Biochemist: Our target is a bacterial MarR-family transcriptional regulator, and the binder is a nanobody. Here are the two starting chains; residue numbers simply count along each one.
Target sequence: MKRKTDHPPEIEPIQDKSRVEPPTATQAAAKEPVLAVMRELVRTYQAFYTYDEEHIRQLGLTVPQFDVICTLGNTPGMMMGQIAEKTLVTKGTLTGIVDRLEKKGLVRREVPPDNRRCFIVVLTVDGERVFEEVFPAHIAYMKERLSSLSHEEMQYIQRSLIRLREFF
Starting nanobody: QVQLQESGGGLVQAGGSLRLSCKASGITVSDYIMTWYRQAPGKERELVALILSNGFTNTVDSVKGRFTISRDNVQNTVYLEMNNLKPEDTAVYYCNAYDPKKGQNYWGQGTQVTVSS

Here is the predicted structure of the unmutated complex.
Amino acid sequence: MKRKTDHPPEIEPIQDKSRVEPPTATQAAAKEPVLAVMRELVRTYQAFYTYDEEHIRQLGLTVPQFDVICTLGNTPGMMMGQIAEKTLVTKGTLTGIVDRLEKKGLVRREVPPDNRRCFIVVLTVDGERVFEEVFPAHIAYMKERLSSLSHEEMQYIQRSLIRLREFF
Amino acid sequence: QVQLQESGGGLVQAGGSLRLSCKASGITVSDYIMTWYRQAPGKERELVALILSNGFTNTVDSVKGRFTISRDNVQNTVYLEMNNLKPEDTAVYYCNAYDPKKGQNYWGQGTQVTVSS
Repeated sequence: MKRKTDHPPEIEPIQDKSRVEPPTATQAAAKEPVLAVMRELVRTYQAFYTYDEEHIRQLGLTVPQFDVICTLGNTPGMMMGQIAEKTLVTKGTLTGIVDRLEKKGLVRREVPPDNRRCFIVVLTVDGERVFEEVFPAHIAYMKERLSSLSHEEMQYIQRSLIRLREFF
Repeated sequence: QVQLQESGGGLVQAGGSLRLSCKASGITVSDYIMTWYRQAPGKERELVALILSNGFTNTVDSVKGRFTISRDNVQNTVYLEMNNLKPEDTAVYYCNAYDPKKGQNYWGQGTQVTVSS
């Protein structure tokens, strides 16, 4: 049902400096606070990745190779599924990364004596030597970049990132 | 001041050998990751071989078994022994010293290696 006689007076609306046309759906979405959070997450990761990769490449490793070596360091070795859980390397690419590390003599596959159904991946003697140099150096490299953050600031950032991660 | 001086490049026939040297001053080579890079015309500079401060060596697959990096701590010099050279090894070879804790690089000026067929 429509009212045909409900025309308002023809006067110009009084200027209200806060009045604007309603945003389109895309314009409203672009202003959502969640977008700003997601953009900063992505920008932070990109900045971290660039800084991280520059260092790791100069150690003679790819980022996935470094991730696997450091995950295996200080352990007796682990299964491929455990490595995939603890790294940013997907299961689909992990076999190729481990194959390349094995060709470099940095890891080997073993059949555990008490579980013959699975292989574990372990660092070789050379893999341990690489880990012992590159891991402390990488931590020092990261510490240098973040040296102006206080312990309290680092804890605040860590808690905020953990909170955010819980939603995914 | 840190200086890295490469030497030992030149023209060699395919299948031949060269030994490159990198004499360092202003740093101790055993405190750094010492690396040989190469750059062919029109290509990006690429890592060839490195030696970690603890003595572990790594070479890229394309030269594995043909090139060997080594270090003489008394002479403060790093070497690249190149055997069975191929035309695709033609490049300028650069010595690099890398402090991985600070992310700091020092570069030599490079030495030309040309492998003719």
How does the starting design sit?

Structural biologist: Mostly on helices of the target, through CDR2 and CDR3. In CDR2, L50 touches the target's L59, L52 rests against V130 and E133, and F56 fills a spot beside L106, D126 and V130. S53 and N54 hydrogen-bond around R129 and E133. In CDR3, Y98 reaches H55 and Q58, P100 and K101 lie on A137, and N105 hydrogen-bonds to Q58. From framework, K64 bonds to the backbone of K103. Bear in mind that every structure and every outcome we discuss is a computer prediction, and nothing here was measured.

Biochemist: The first mutant combines L52I and F56Y in CDR2 with K101A in CDR3. How would you describe the impact on binding?

Structural biologist: Negative, most likely, and by a wide margin. The model loses any settled placement for all three residues. L52 had V130 and E133 of the target, F56 had its largely greasy spot, and K101 had A137 and A140. Tyrosine's extra hydroxyl may suit F56's site poorly, but the three changes can't be separated. The starting design stays the incumbent.

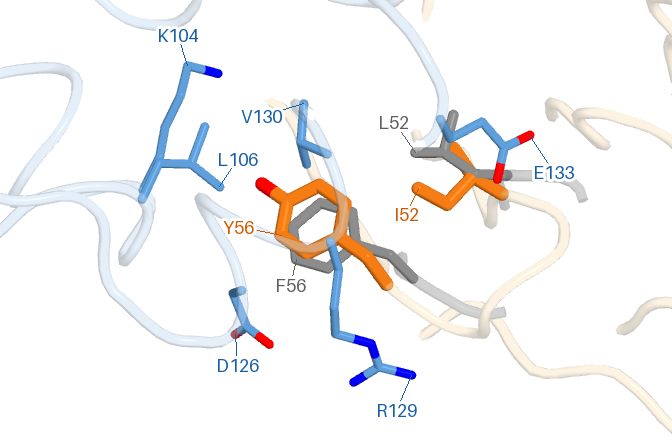
Close-up of L52I and F56Y, with old side chains in gray, new ones in orange, and the target's K104, L106, D126, R129, V130 and E133 in blue. In every panel, a dashed line is a polar contact in that particular model; the description keeps to bonds found in a majority of the models.

Biochemist: I need a binder at least as good as the incumbent. Does L52T/N105D clear that bar?

Structural biologist: No, it is predicted to fall far short. L52's contacts with the target's V130 and E133 and N105's hydrogen bond to Q58 both lose their defined positions. Threonine is smaller and more polar than leucine, which probably suits V130 less. N105D may share the blame. The incumbent is unchanged.

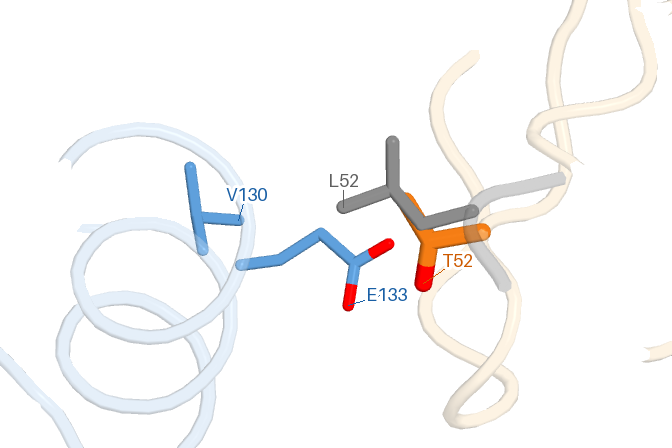
Close-up of L52T beside the target's V130 and E133.

Biochemist: Good or bad for binding: L52G with Y98N, one change in each loop?

Structural biologist: Bad, the prediction says, and severely so. L52 loses its hold on V130 and E133, and Y98 its hydrogen bond to the target's H55 and its contact with Q58. Both changes strip away bulk, a likely reason the interface no longer holds together. We keep the incumbent.

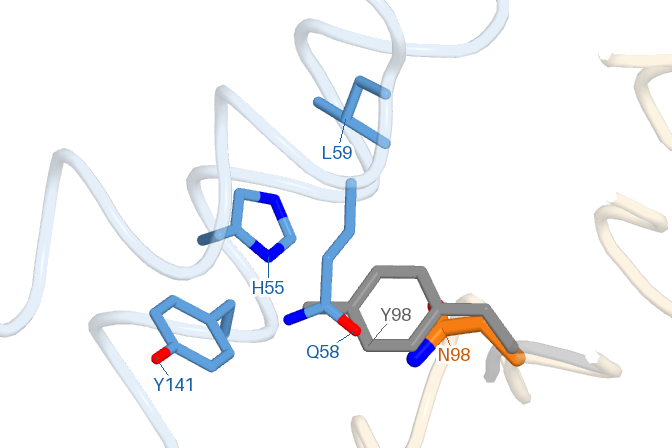
Close-up of Y98N, laid onto the earlier design's pose, near the target's H55, Q58, L59 and Y141.

Biochemist: What would you predict for complex formation with L52K/N105T?

Structural biologist: It is predicted to be strongly disfavoured. Lysine might have been drawn to the target's acidic E133, yet no dependable placement emerges. Its charge probably sits badly against V130. N105T also puts the bond to Q58 at risk, so the fault isn't isolated. The incumbent stands.

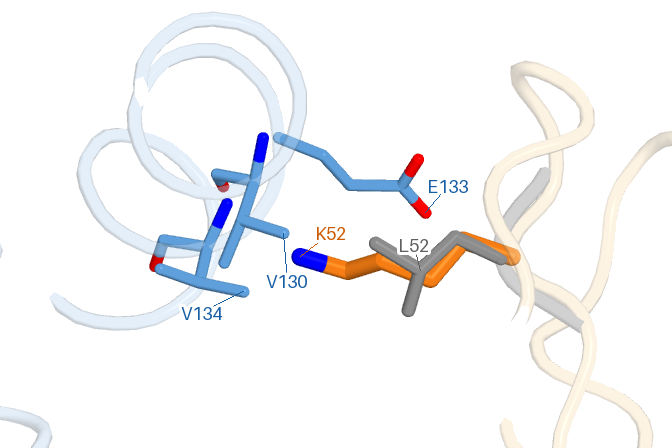
Close-up of L52K, laid onto the earlier design's pose, near the target's V130, E133 and V134.

Biochemist: Now L52F with S53A, neighbours in CDR2. Would you expect that to loosen the hold on the target?

Structural biologist: No, it is predicted to tighten it. F52 keeps V130 and E133 and also reaches the target's V134. A53 gives up the side-chain hydrogen bond to E133 but keeps the backbone one. The larger, greasy ring plausibly pays for that loss, though the pair was only tried together. Both changes carry forward into a new incumbent.

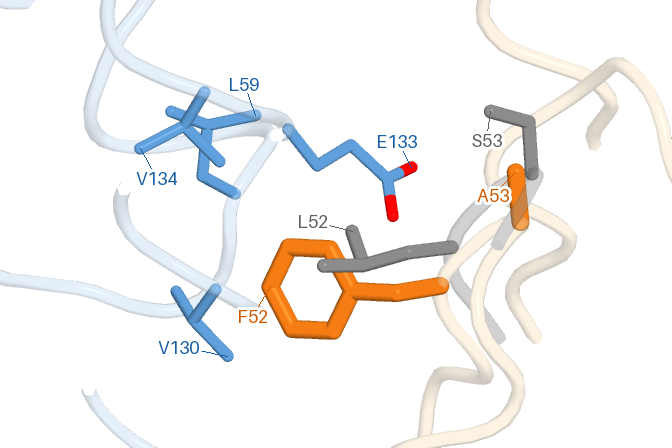
Close-up of L52F and S53A beside the target's L59, V130, E133 and V134.

Biochemist: Next, F52H joined to Y98F. Stronger or weaker?

Structural biologist: Weaker, by a large predicted margin. F52's contacts with V130, E133 and V134 and Y98's with H55 and Q58 all become uncertain. Histidine is more polar than phenylalanine, and Y98F removes the hydroxyl needed for the hydrogen bond to the target's Q58. Either could be at fault. The incumbent remains.

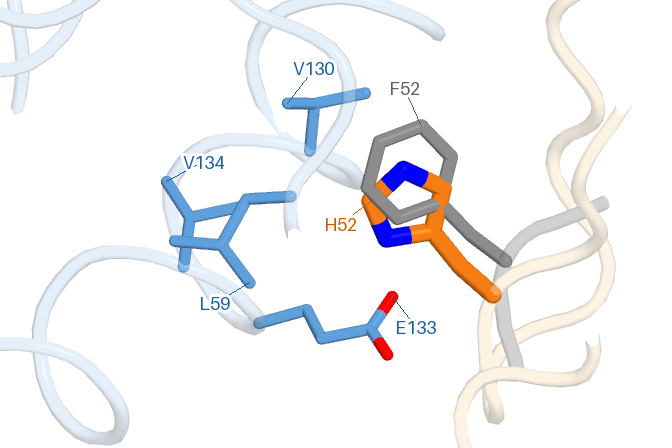
Close-up of F52H beside the target's L59, V130, E133 and V134.

Biochemist: How would you describe the impact of N58Y in CDR2 together with N105L in CDR3?

Structural biologist: Negative, most likely, and heavily so. N58's side chain hydrogen-bonds to the backbone of the target's G60 and to K104, while N105 bonds to Q58. Neither replacement finds a reliable position. Leucine can't form a side-chain hydrogen bond, and tyrosine is much bulkier than asparagine. The incumbent keeps both asparagines.

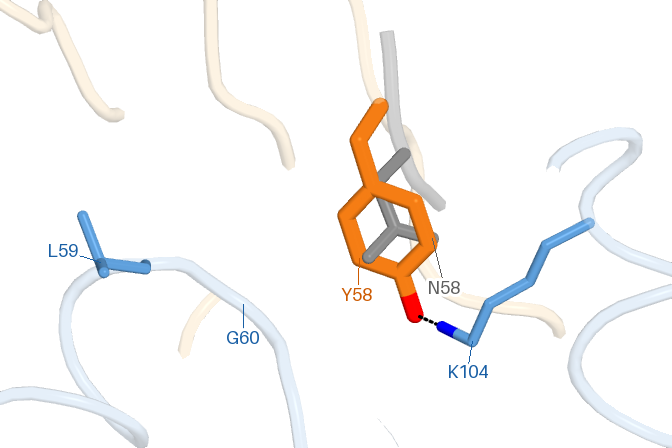
Close-up of N58Y beside the target's L59, G60 and K104.

Biochemist: Does F52L/F56I at least match the incumbent?

Structural biologist: No, it is predicted to fall far short. F52L only restores the starting residue, which held a clear pose then, albeit beside S53 rather than A53. That points suspicion at F56I, which swaps a flat aromatic ring for a smaller branched chain where F56 met L106, D126 and V130 of the target. It's a suspicion, not an isolated effect. No change is kept.

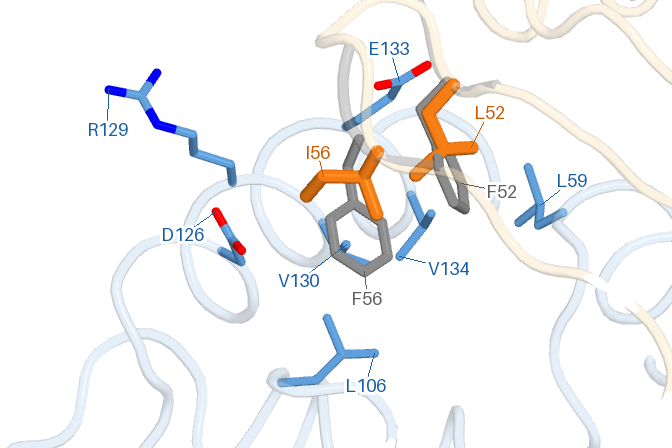
Close-up of F52L and F56I near the target's L59, L106, D126, R129, V130, E133 and V134.

Biochemist: Good or bad: N58S plus G103E, the latter in CDR3?

Structural biologist: Bad, and by a lot, on the prediction. Serine is polar but shorter than asparagine, so it may not span to both G60 and K104 of the target. G103 had only a slight brush with the target's Y141, and the glutamate there brings bulk and charge. The two effects are tangled. The incumbent holds.

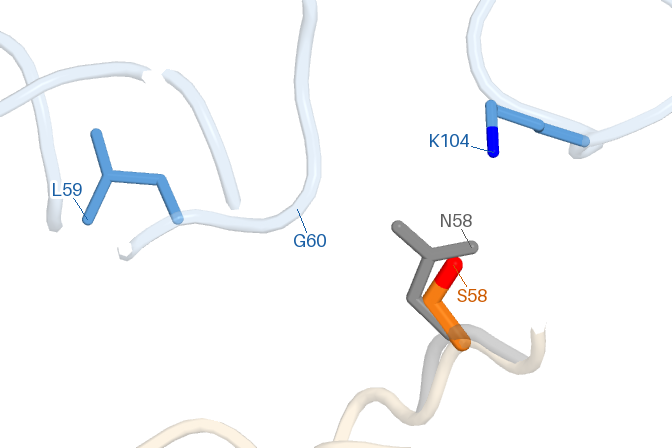
Close-up of N58S, laid onto the earlier design's pose, near the target's L59, G60 and K104.

Biochemist: And complex formation with A53T, N54S and K101T all at once?

Structural biologist: It is predicted to be favoured. T53 keeps the backbone hydrogen bond to the target's E133 and adds a side-chain one, plus direct contact. I33, in CDR1, now touches E133 too. Against that, S54 drops N54's hydrogen bonds and only rests on R129, and T101 has little more than a graze of A140. The gains at E133 probably outweigh those losses, but no single change earns the credit. All three join the incumbent.

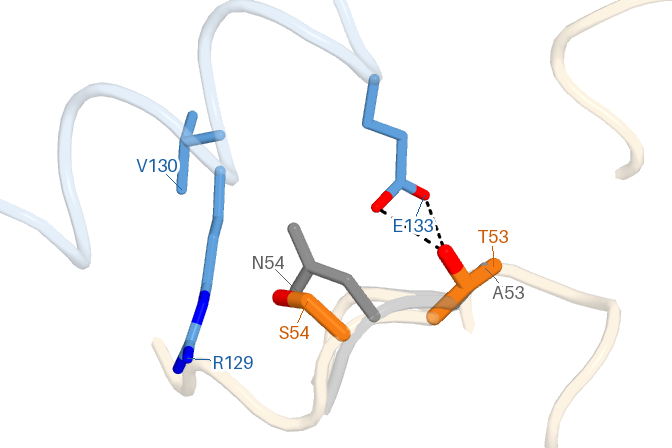
Close-up of A53T and N54S beside the target's R129, V130 and E133.

Biochemist: Would F52N/T53P loosen the hold?

Structural biologist: Yes, drastically, according to the model. F52's contacts with V130, E133 and V134 and T53's bonds to E133 lose their definition. Proline has no backbone NH and no hydroxyl, so it is a poor stand-in for T53, while asparagine is small and polar where a greasy ring sat. The incumbent stays.

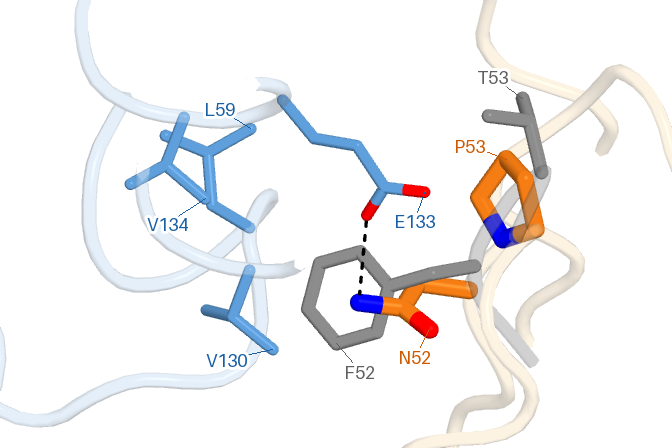
Close-up of F52N and T53P beside the target's L59, V130, E133 and V134.

Biochemist: Pick a word for N58H/Y98V: stronger or weaker?

Structural biologist: Weaker, and the predicted drop is large. N58's bonds to G60 and K104, and Y98's contacts with H55 and Q58, are no longer placed with any certainty. Valine has neither the ring nor the hydroxyl of tyrosine, which may matter as much as the histidine does. Nothing carries over.

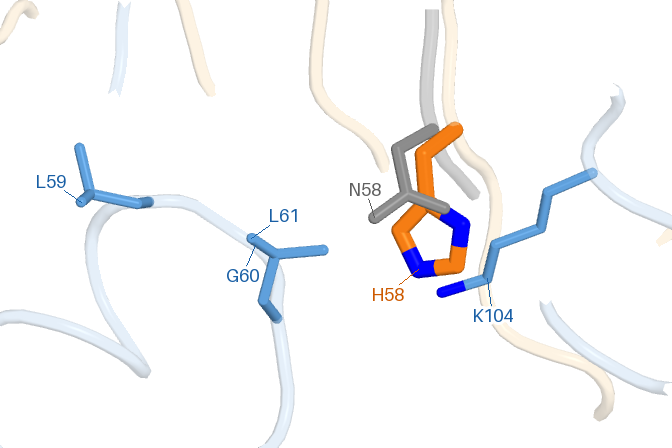
Close-up of N58H beside the target's L59, G60, L61 and K104.

Biochemist: What impact would you give I33D, L50F and T53L together?

Structural biologist: Negative, most likely, and strongly so. I33 and T53 both meet the target's E133, and L50 meets L59. An aspartate at 33 would set negative charge against negative charge, a plausible cause. T53L also removes a hydroxyl that bonds to E133, and L50F can't be judged separately. The incumbent is untouched.

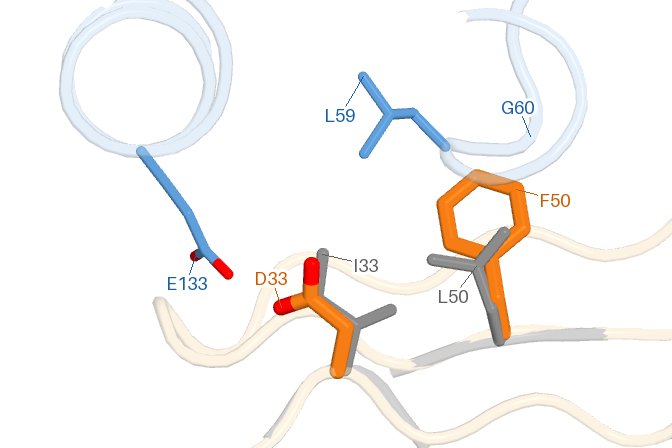
Close-up of I33D and L50F, laid onto the earlier design's pose, near the target's L59, G60 and E133.

Biochemist: Does F52M/S54A clear the incumbent's bar?

Structural biologist: No, it is predicted to fall short, though without the collapse seen in other mutants. M52 keeps V130, E133 and V134 and even adds the target's L59. A54, however, loses S54's contact with R129 and makes only a faint one with E133. That loss may explain the drop, but the contacts don't settle it. F52 and S54 stay.

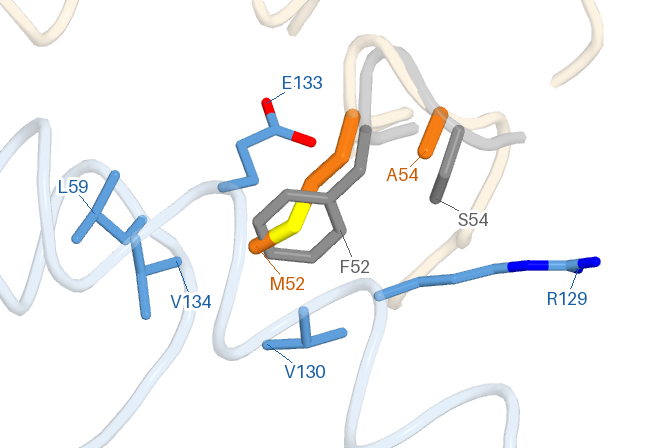
Close-up of F52M and S54A beside the target's L59, R129, V130, E133 and V134.

Biochemist: Good or bad: F52H, S54N and N58T, all in CDR2?

Structural biologist: Bad, with a steep predicted loss. All three residues lose their defined positions. S54N merely brings back an asparagine that earlier designs tolerated, so the other two look likelier to blame: a polar ring facing V130 and V134, and a shorter side chain facing G60 and K104 of the target. The incumbent survives.

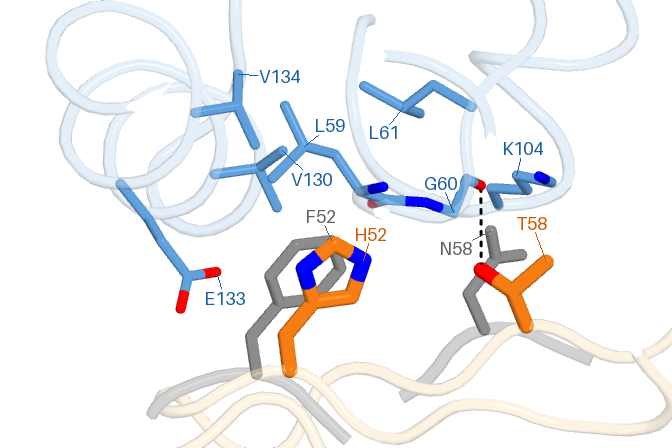
Close-up of F52H and N58T near the target's L59, G60, L61, K104, V130, E133 and V134.

Biochemist: Then P100L with G103N, both in CDR3. What do you predict for complex formation?

Structural biologist: It is predicted to be favoured. P100 touched only the target's A137, whereas L100 also meets H55, E133 and V134. N103 gains contact with Y141, where glycine had nothing steady. Leucine's longer, flexible, greasy chain probably helps, though the two changes arrived together. In CDR2, F52 now touches L59, and N58 adds a bond to that residue's backbone. Both changes are kept.

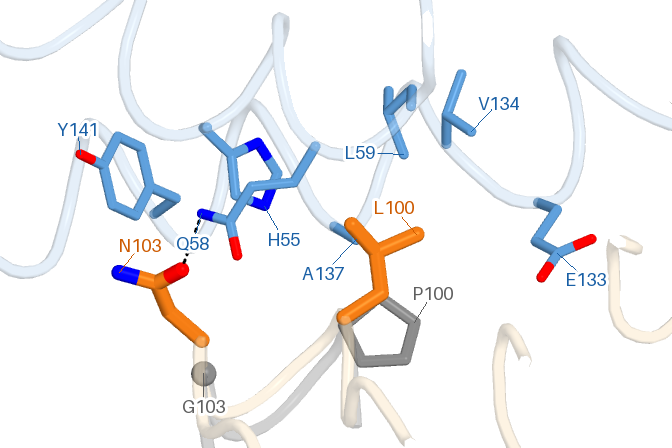
Close-up of P100L and G103N beside the target's H55, Q58, L59, E133, V134, A137 and Y141.

Biochemist: So which design ends up as the overall best?

Structural biologist: This last one, carrying L52F, S53T, N54S, P100L, K101T and G103N, and predicted to bind far better than the start.
Final nanobody: QVQLQESGGGLVQAGGSLRLSCKASGITVSDYIMTWYRQAPGKERELVALIFTSGFTNTVDSVKGRFTISRDNVQNTVYLEMNNLKPEDTAVYYCNAYDLTKNQNYWGQGTQVTVSS

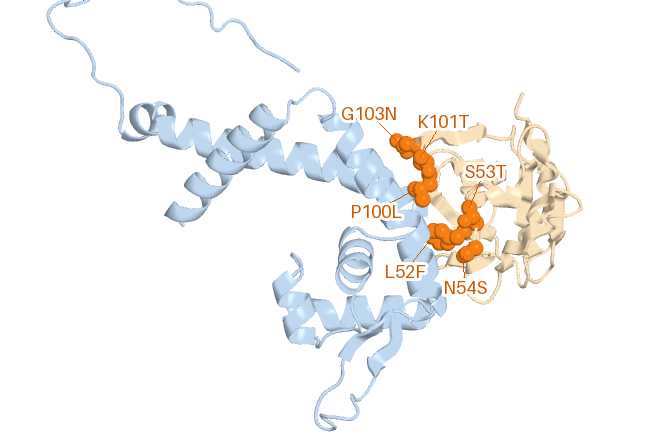
The whole final complex, target in pale blue and binder in pale orange, with the side chains that differ from the start as orange spheres.

Biochemist: What does this target want from a binder, then?

Structural biologist: The predictions favor a large, greasy residue at 52, against L59, V130 and E133. Phenylalanine does best there, methionine and leucine can hold a pose, and every mutant with a polar residue or glycine fails. Keep F56 aromatic and without a hydroxyl, since both replacements coincide with failure. At 53, a small hydroxyl residue serves E133 well; alanine is tolerated, while proline and leucine appear only in failures. Serine at 54 sits well by R129.

Biochemist: And the polar anchors and CDR3?

Structural biologist: Keep N58 for G60 and K104, Y98 for H55 and Q58, and N105 for Q58. Every substitute tried at those three fails, but always alongside another change, so the case is strong rather than proven. Leucine at 100 suits the patch around V134 and A137, and asparagine at 103 can meet Y141. Avoid negative charge near E133, and avoid polar groups against V130. Whether any of these designs truly binds remains unknown.